# Mutating a minibinder against SsrA-binding protein

Target, bacterial SsrA-binding protein: MYTNRRAHFEYELLERFEAGISLTGSEVKSIRAGGVDFRDAFARLVNGNVELEGLYIPPYKDATYNNHEPRRTRRLLLHREEIRKLQRSLEQKGLTLVPTKLYAKGRRFKVELAVGRGKKLHDKRASEREREAKREMREA

Starting minibinder, 77 residues: MSKRTRRLMDQIAEIVSAYVKGKEDEKLDYLVKKFFKNGGAKEDYEEAKKLILEEAEKWWNPEDAEEVKRLIEEIEQ

Co-folded model of the target and the binder:
Amino acid sequence: MYTNRRAHFEYELLERFEAGISLTGSEVKSIRAGGVDFRDAFARLVNGNVELEGLYIPPYKDATYNNHEPRRTRRLLLHREEIRKLQRSLEQKGLTLVPTKLYAKGRRFKVELAVGRGKKLHDKRASEREREAKREMREA
Amino acid sequence: MSKRTRRLMDQIAEIVSAYVKGKEDEKLDYLVKKFFKNGGAKEDYEEAKKLILEEAEKWWNPEDAEEVKRLIEEIEQ
Repeated sequence: MYTNRRAHFEYELLERFEAGISLTGSEVKSIRAGGVDFRDAFARLVNGNVELEGLYIPPYKDATYNNHEPRRTRRLLLHREEIRKLQRSLEQKGLTLVPTKLYAKGRRFKVELAVGRGKKLHDKRASEREREAKREMREA
Repeated sequence: MSKRTRRLMDQIAEIVSAYVKGKEDEKLDYLVKKFFKNGGAKEDYEEAKKLILEEAEKWWNPEDAEEVKRLIEEIEQ
């Protein structure tokens, strides 16, 4: 089981969903071997589908031409009514869909998704410090 | 069962398993495990097929529902 601990620091996590994930054979083998990285991963709605971007699955060491792109966009499978609910929720600005877990269920892998609200104060202070530093250099 | 038919059934089972959730009908999960993974009677196939198609039409993304229909048609040819 893999957990995205960074998501809890960056977002207030609201509603959660269990999704299926479309994987290649090399990706399935690689996930079982370990090394999956969530830190840059997020999901978005595209034409009525949910796509997981930025999930790192290491290349499978025994594959050559049939290996996967480690950070390729992956399709997530949710029920139609869940997609409609996500469409409504994500119309609100400031809400993001993030993966929180990757785990096995039988021979298949599942992804837990959460609707997250960004922690504005943390990002605001970092952005403000950078803008202040640049402004001071120009004015000096 | 032929290698081709087994492969097509494995593809169907993969899609169904991706859509099965903890709140879904336990009967569908049971039939998928019984028939598509372990081989089963023709009656179990027909029952699983009926439930899969009903669930796909009701809940699934249309692309996946159509893909499962296509795979079933290919098996039955």

The site combines the target's hydrophobic Leu76 to Leu78 stretch with His79, Asn49 and several charged residues, including Arg75, Arg80, Glu82, Arg107, Arg108 and Lys110. The binder meets it mainly through residues 17 to 21 and 57 to 64.

All structures and binding effects here are computed, not measured. Each round mutates the current lead, meaning the best design so far.

## Round 1

Q: Does E14D with D64L hurt predicted binding?

A: No, it is essentially unchanged, and the starting design stays. In binder helix 1, Glu14 only grazes target Arg108, whereas Asp14 forms a salt bridge with Arg107. In helix 4, Leu64 gives up Asp64's bridge to target Arg75. The pose shifts, and binder Asp10 also pairs with target Arg107, so gains and losses may cancel.

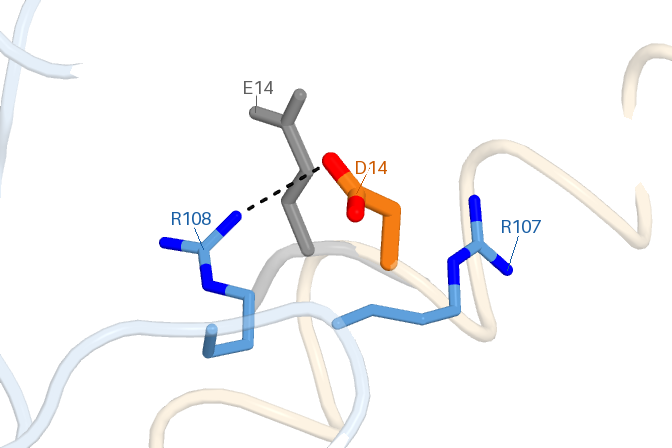
E14D near target Arg107 and Arg108, with the old side chain gray, the new one orange and target residues blue. Only one of the repeated predictions is pictured each time, with dashes for its possible hydrogen bonds; the text goes by what most predictions agree on, which may be fewer bonds.

## Round 2

Q: Relative to the current lead, is the W60N variant a tighter or a looser binder?

A: Far tighter, by prediction, and it becomes the current lead. In the binder loop after helix 3, Trp60 makes just a backbone hydrogen bond to target Arg80. With the pose shifted, Asn60 hydrogen-bonds to target Asn49 and the backbone of Leu76 and Leu78, and nestles against Leu78 and Ile83. Its small amide can both donate and accept hydrogen bonds, which probably suits this exposed backbone. Binder Ala18 and Glu55 also gain bonds, to target Gly20 and His79 respectively.

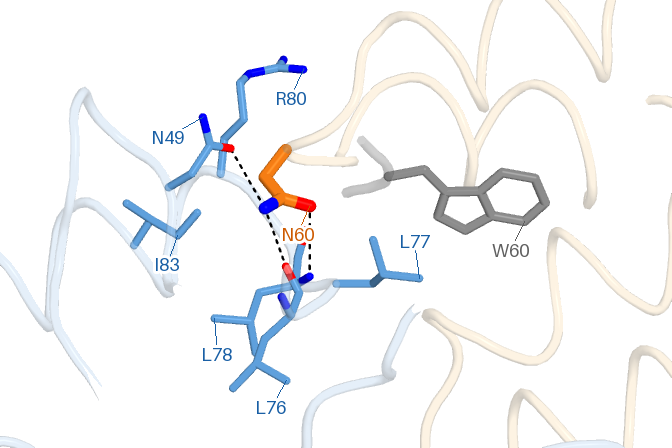
W60N among target Asn49, Leu76, Leu78 and Ile83, with the old binder laid onto the new pose.

## Round 3

Q: What is the net effect of adding E55A and N60L?

A: A large loss in predicted binding, so both are dropped. Ala55 cannot keep binder Glu55's hydrogen bond to target His79, and Leu60 has roughly asparagine's size without its polar groups. The variant has no reliable modelled placement, and this round cannot divide the blame between the mutations.

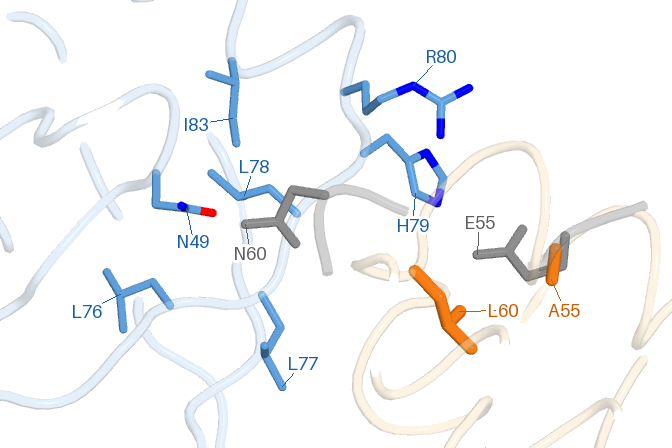
N60L and E55A laid onto the earlier pose, near target Asn49, Leu76, Leu78 and His79.

## Round 4

Q: Is D29W something I'd regret ordering, binding-wise?

A: Not really; predicted binding is about the same, and the current lead stays. Neither aspartate nor tryptophan makes a lasting target contact from this position in binder helix 2, so the large ring apparently has nothing to grip.

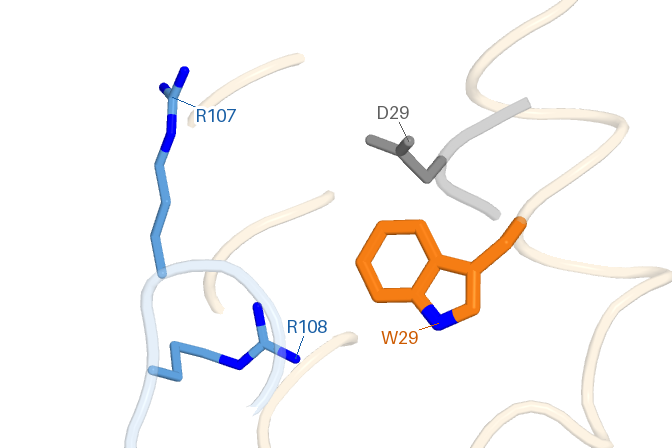
D29W, shown with target Arg107 and Arg108.

## Round 5

Q: Should the N60F variant be considered a downgrade from the current lead?

A: Yes, a large predicted downgrade, and it is discarded. Phenylalanine cannot reproduce binder Asn60's side-chain bonds to target Asn49, Leu76 and Leu78, and no convincing bound arrangement emerges. Because this mutation comes alone, it suggests that hydrophobic bulk cannot replace those bonds, even beside leucines.

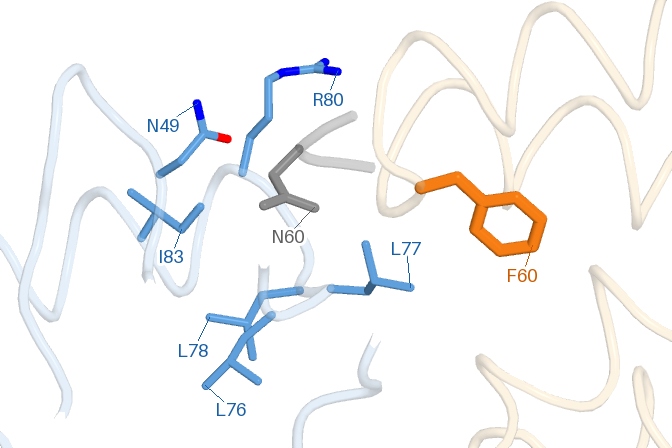
N60F laid onto the earlier pose, among target Asn49, Leu76, Leu78 and Ile83.

## Round 6

Q: Does E14A with E57Q hurt binding?

A: Yes, predicted binding weakens, and neither is kept. In the current lead, binder Glu14 forms a salt bridge with target Arg108, which Ala14 hardly reaches. Gln57, in helix 3, retains Glu57's backbone bond to target Arg80. Binder Ala18 also loses its packing against target Arg108, and binder Glu55 and Lys58 lose contacts with His79. The missing charge pair is a plausible cause, though it is not isolated.

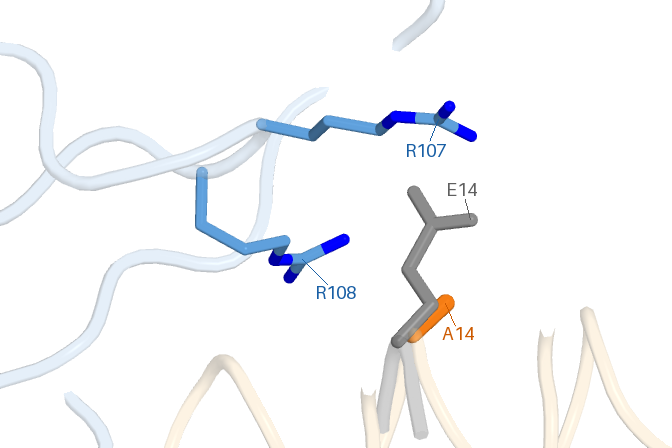
E14A beside target Arg107 and Arg108.

## Round 7

Q: Does the E55P variant bind more tightly or more loosely than the current lead?

A: Neither; predicted affinity is about level, so Glu55 stays. Proline in binder helix 3 gives up the hydrogen bond to target His79, while binder Glu14, Ser17 and Ala18 pick up contacts with target Arg108, Arg107 and Leu77. The His79 bond seems dispensable, or at least replaceable.

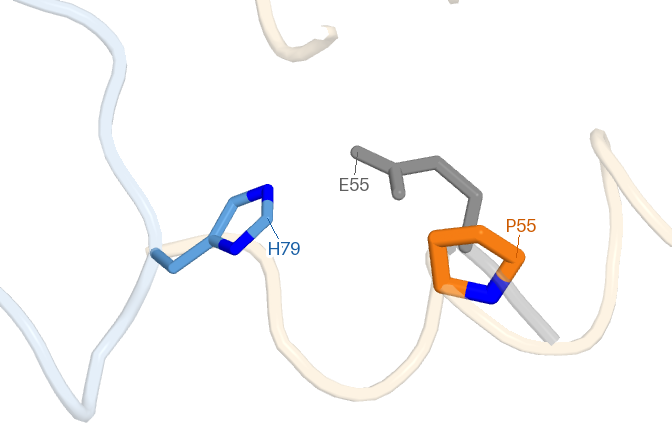
E55P beside target His79.

## Round 8

Q: What is the net effect of combining K21H and N60F?

A: A large predicted loss, and the pair is dropped. Binder Lys21, in the loop after helix 1, bonds to the backbone of target Glu18 and pairs with Glu82; histidine is shorter and mostly neutral. The variant cannot be placed with confidence, but that is also true of N60F alone, so the effect of K21H remains unknown.

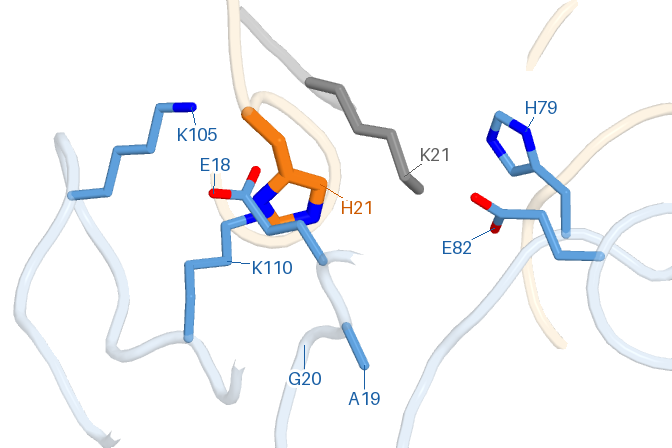
K21H laid onto the earlier pose, near target Glu18, His79 and Glu82.

## Round 9

Q: Would I regret ordering D29P?

A: Not really; computed binding is essentially unchanged, and the current lead stands. Like aspartate and tryptophan, proline at binder position 29 has no consistent target contact. Binder Tyr19 regains packing against target His79, without evident benefit.

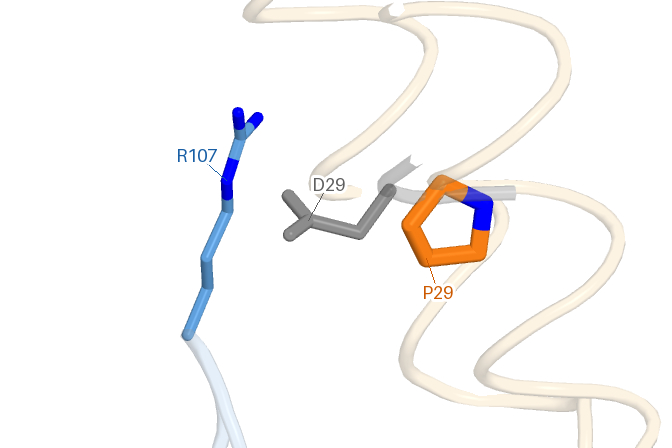
D29P, shown with target Arg107.

## Round 10

Q: Does D64W count as a downgrade?

A: Yes, a large one by prediction, so Asp64 stays. This binder residue only brushes target Leu77, yet tryptophan leaves no trustworthy pose. The contacts do not explain so large a loss. Leucine is tolerated here in round 1, alongside E14D and in another pose, so perhaps the bigger ring crowds the present interface.

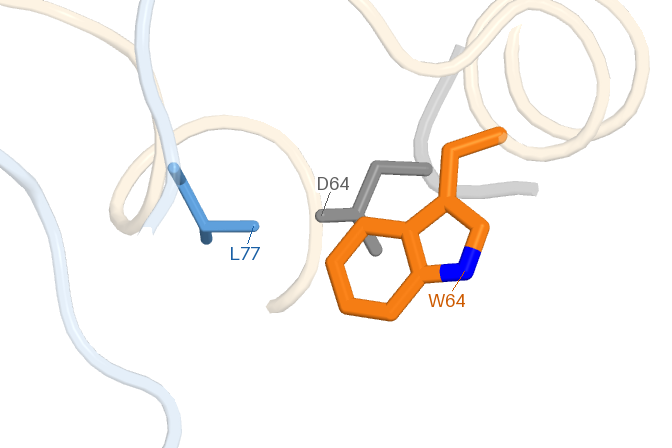
D64W beside target Leu77.

## Round 11

Q: Does K21E hurt binding?

A: Yes, it is predicted to, and it is not kept. Binder Lys21's hydrogen bond to target Glu18 and salt bridge with Glu82 disappear, and Glu21 rests against target Gly106 instead. Binder Ala18 and Val20 also lose backbone bonds, to target Gly20 and Lys110. A negative charge probably fits poorly beside two target glutamates.

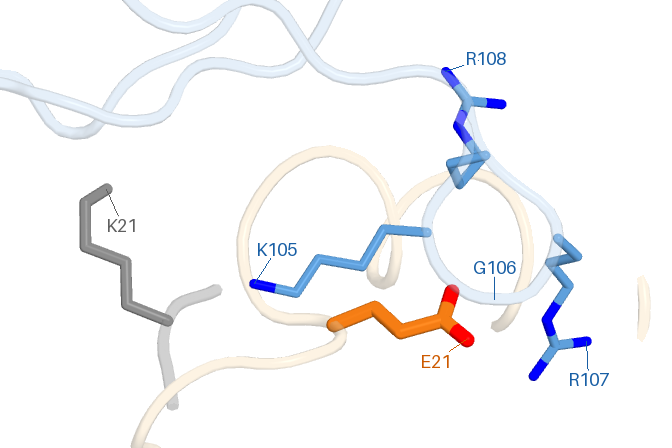
K21E near target Lys105, Gly106, Arg107 and Arg108, with the old binder laid onto the new pose.

## Round 12

Q: With S17M and E55Q, is the binder tighter or looser than the current lead?

A: Looser, as modelled, so both are dropped. In binder helix 1, Met17 keeps Ser17's backbone bond to target Lys110 but loses its packing against Arg107. Gln55 merely skims target His79, where Glu55 makes a hydrogen bond. Round 7 loses that bond harmlessly, which casts suspicion on the larger methionine without proving it responsible.

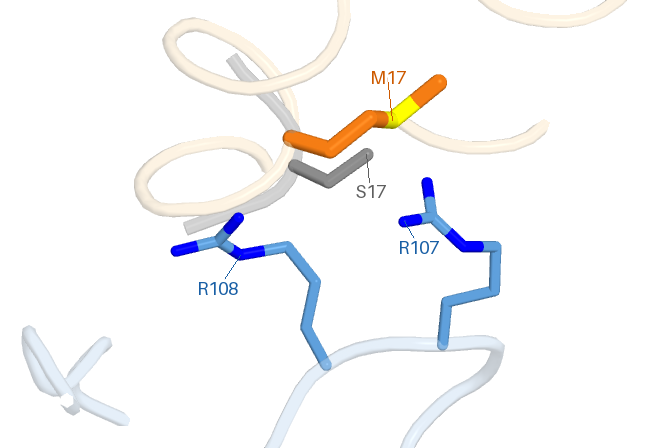
S17M near target Arg107 and Arg108.

## Round 13

Q: What is the net effect of adding L28F and N61V?

A: A net gain in predicted binding, and both join W60N in the current lead. In the binder loop, Asn61 hydrogen-bonds to target Arg75, whereas Val61 packs against it, plausibly using the nonpolar part of arginine's long side chain. Binder Glu14 and Lys21 add packing against target Arg108 and Glu82. Neither Leu28 nor Phe28, in binder helix 2, holds a target contact, but an indirect effect is possible, so the credit belongs to the pair.

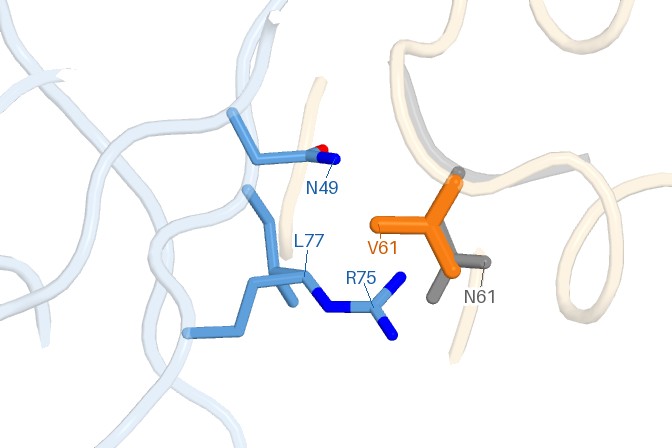
N61V among target Asn49, Arg75 and Leu77.

## Round 14

Q: Is E14R with K21N an order I'd regret?

A: Probably; predicted binding gets worse, and neither is kept. Binder Glu14's salt bridge with target Arg108 gives way to Arg14 lying against the similarly charged target Arg107. Asn21 still touches target Glu18, but lacks Lys21's hydrogen bond there and its bridge to Glu82. Both mutations erode charge complementarity, so either could contribute.

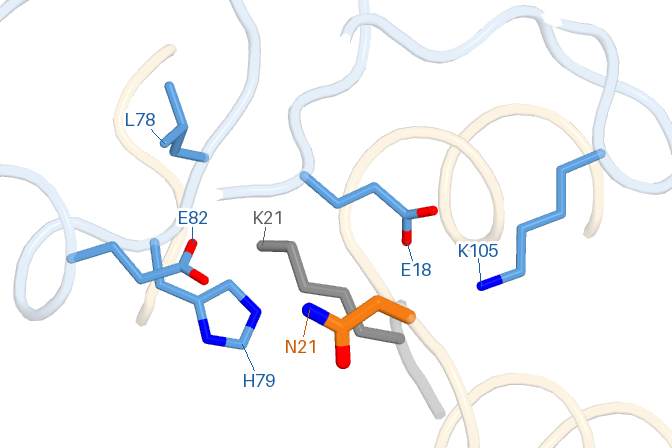
K21N near target Glu18, His79 and Glu82.

## Round 15

Q: Should N60Y be considered a downgrade?

A: Yes, a large computed downgrade, so Asn60 stays. Binder Tyr60 leans on target Gly48, Arg80 and Ile83, but makes none of asparagine's bonds to Asn49, Leu76 and Leu78. Binder Glu63 also loses its salt bridge with target Arg75. A hydroxyl on a bulky ring appears to be no substitute for a compact amide.

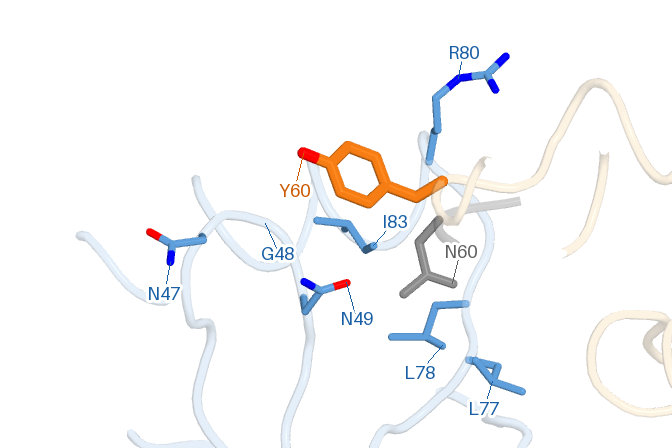
N60Y among target Gly48, Asn49, Leu78, Arg80 and Ile83.

## Round 16

Q: Does D10P hurt binding?

A: Yes, predicted binding falls sharply, and the mutation is dropped. Proline removes binder Asp10's salt bridge with target Arg107, and no dependable pose remains. It also lacks the backbone hydrogen that a helix uses, so distortion of helix 1 may matter as well as the lost charge.

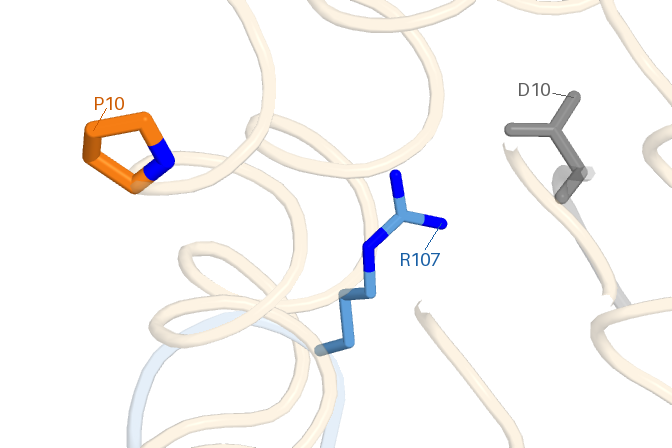
D10P laid onto the earlier pose, beside target Arg107.

## The best design and what the target wants

The best design carries L28F, W60N and N61V, and is predicted to bind far better than the start, with a confidently modelled interface.

Its sequence: MSKRTRRLMDQIAEIVSAYVKGKEDEKFDYLVKKFFKNGGAKEDYEEAKKLILEEAEKWNVPEDAEEVKRLIEEIEQ

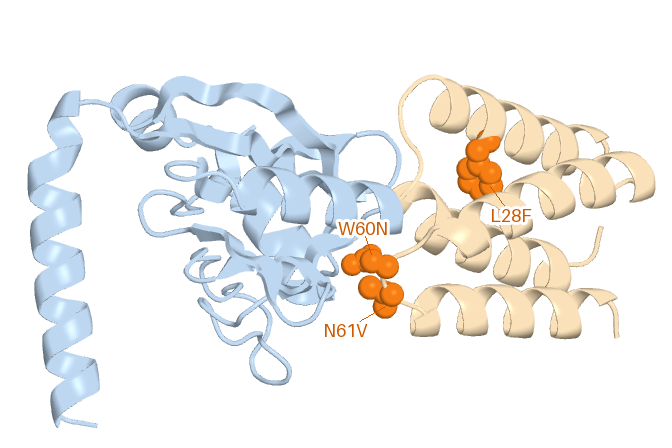
The final complex, with the target pale blue, the binder pale orange and the side chains changed by L28F, W60N and N61V as orange spheres.

Above all, the predictions favor asparagine at binder position 60, where it bonds to target Asn49 and the backbone of Leu76 and Leu78. Next door, Val61 against target Arg75 is favored in combination with Phe28.

They also favor matched charges: binder Lys21 facing target Glu82 and, less cleanly isolated, binder Asp10 and Glu14 facing target Arg107 and Arg108. A small residue may suit binder position 17. Binder Ala18, Tyr19, Glu63 and the backbone of residues 57 to 59 supply further contacts whose individual worth is untested, while positions 29 and 55 show some tolerance.

The predictions argue against aromatic residues, and possibly leucine, at binder position 60, and against tryptophan at 64, proline at 10 and a negative charge at 21.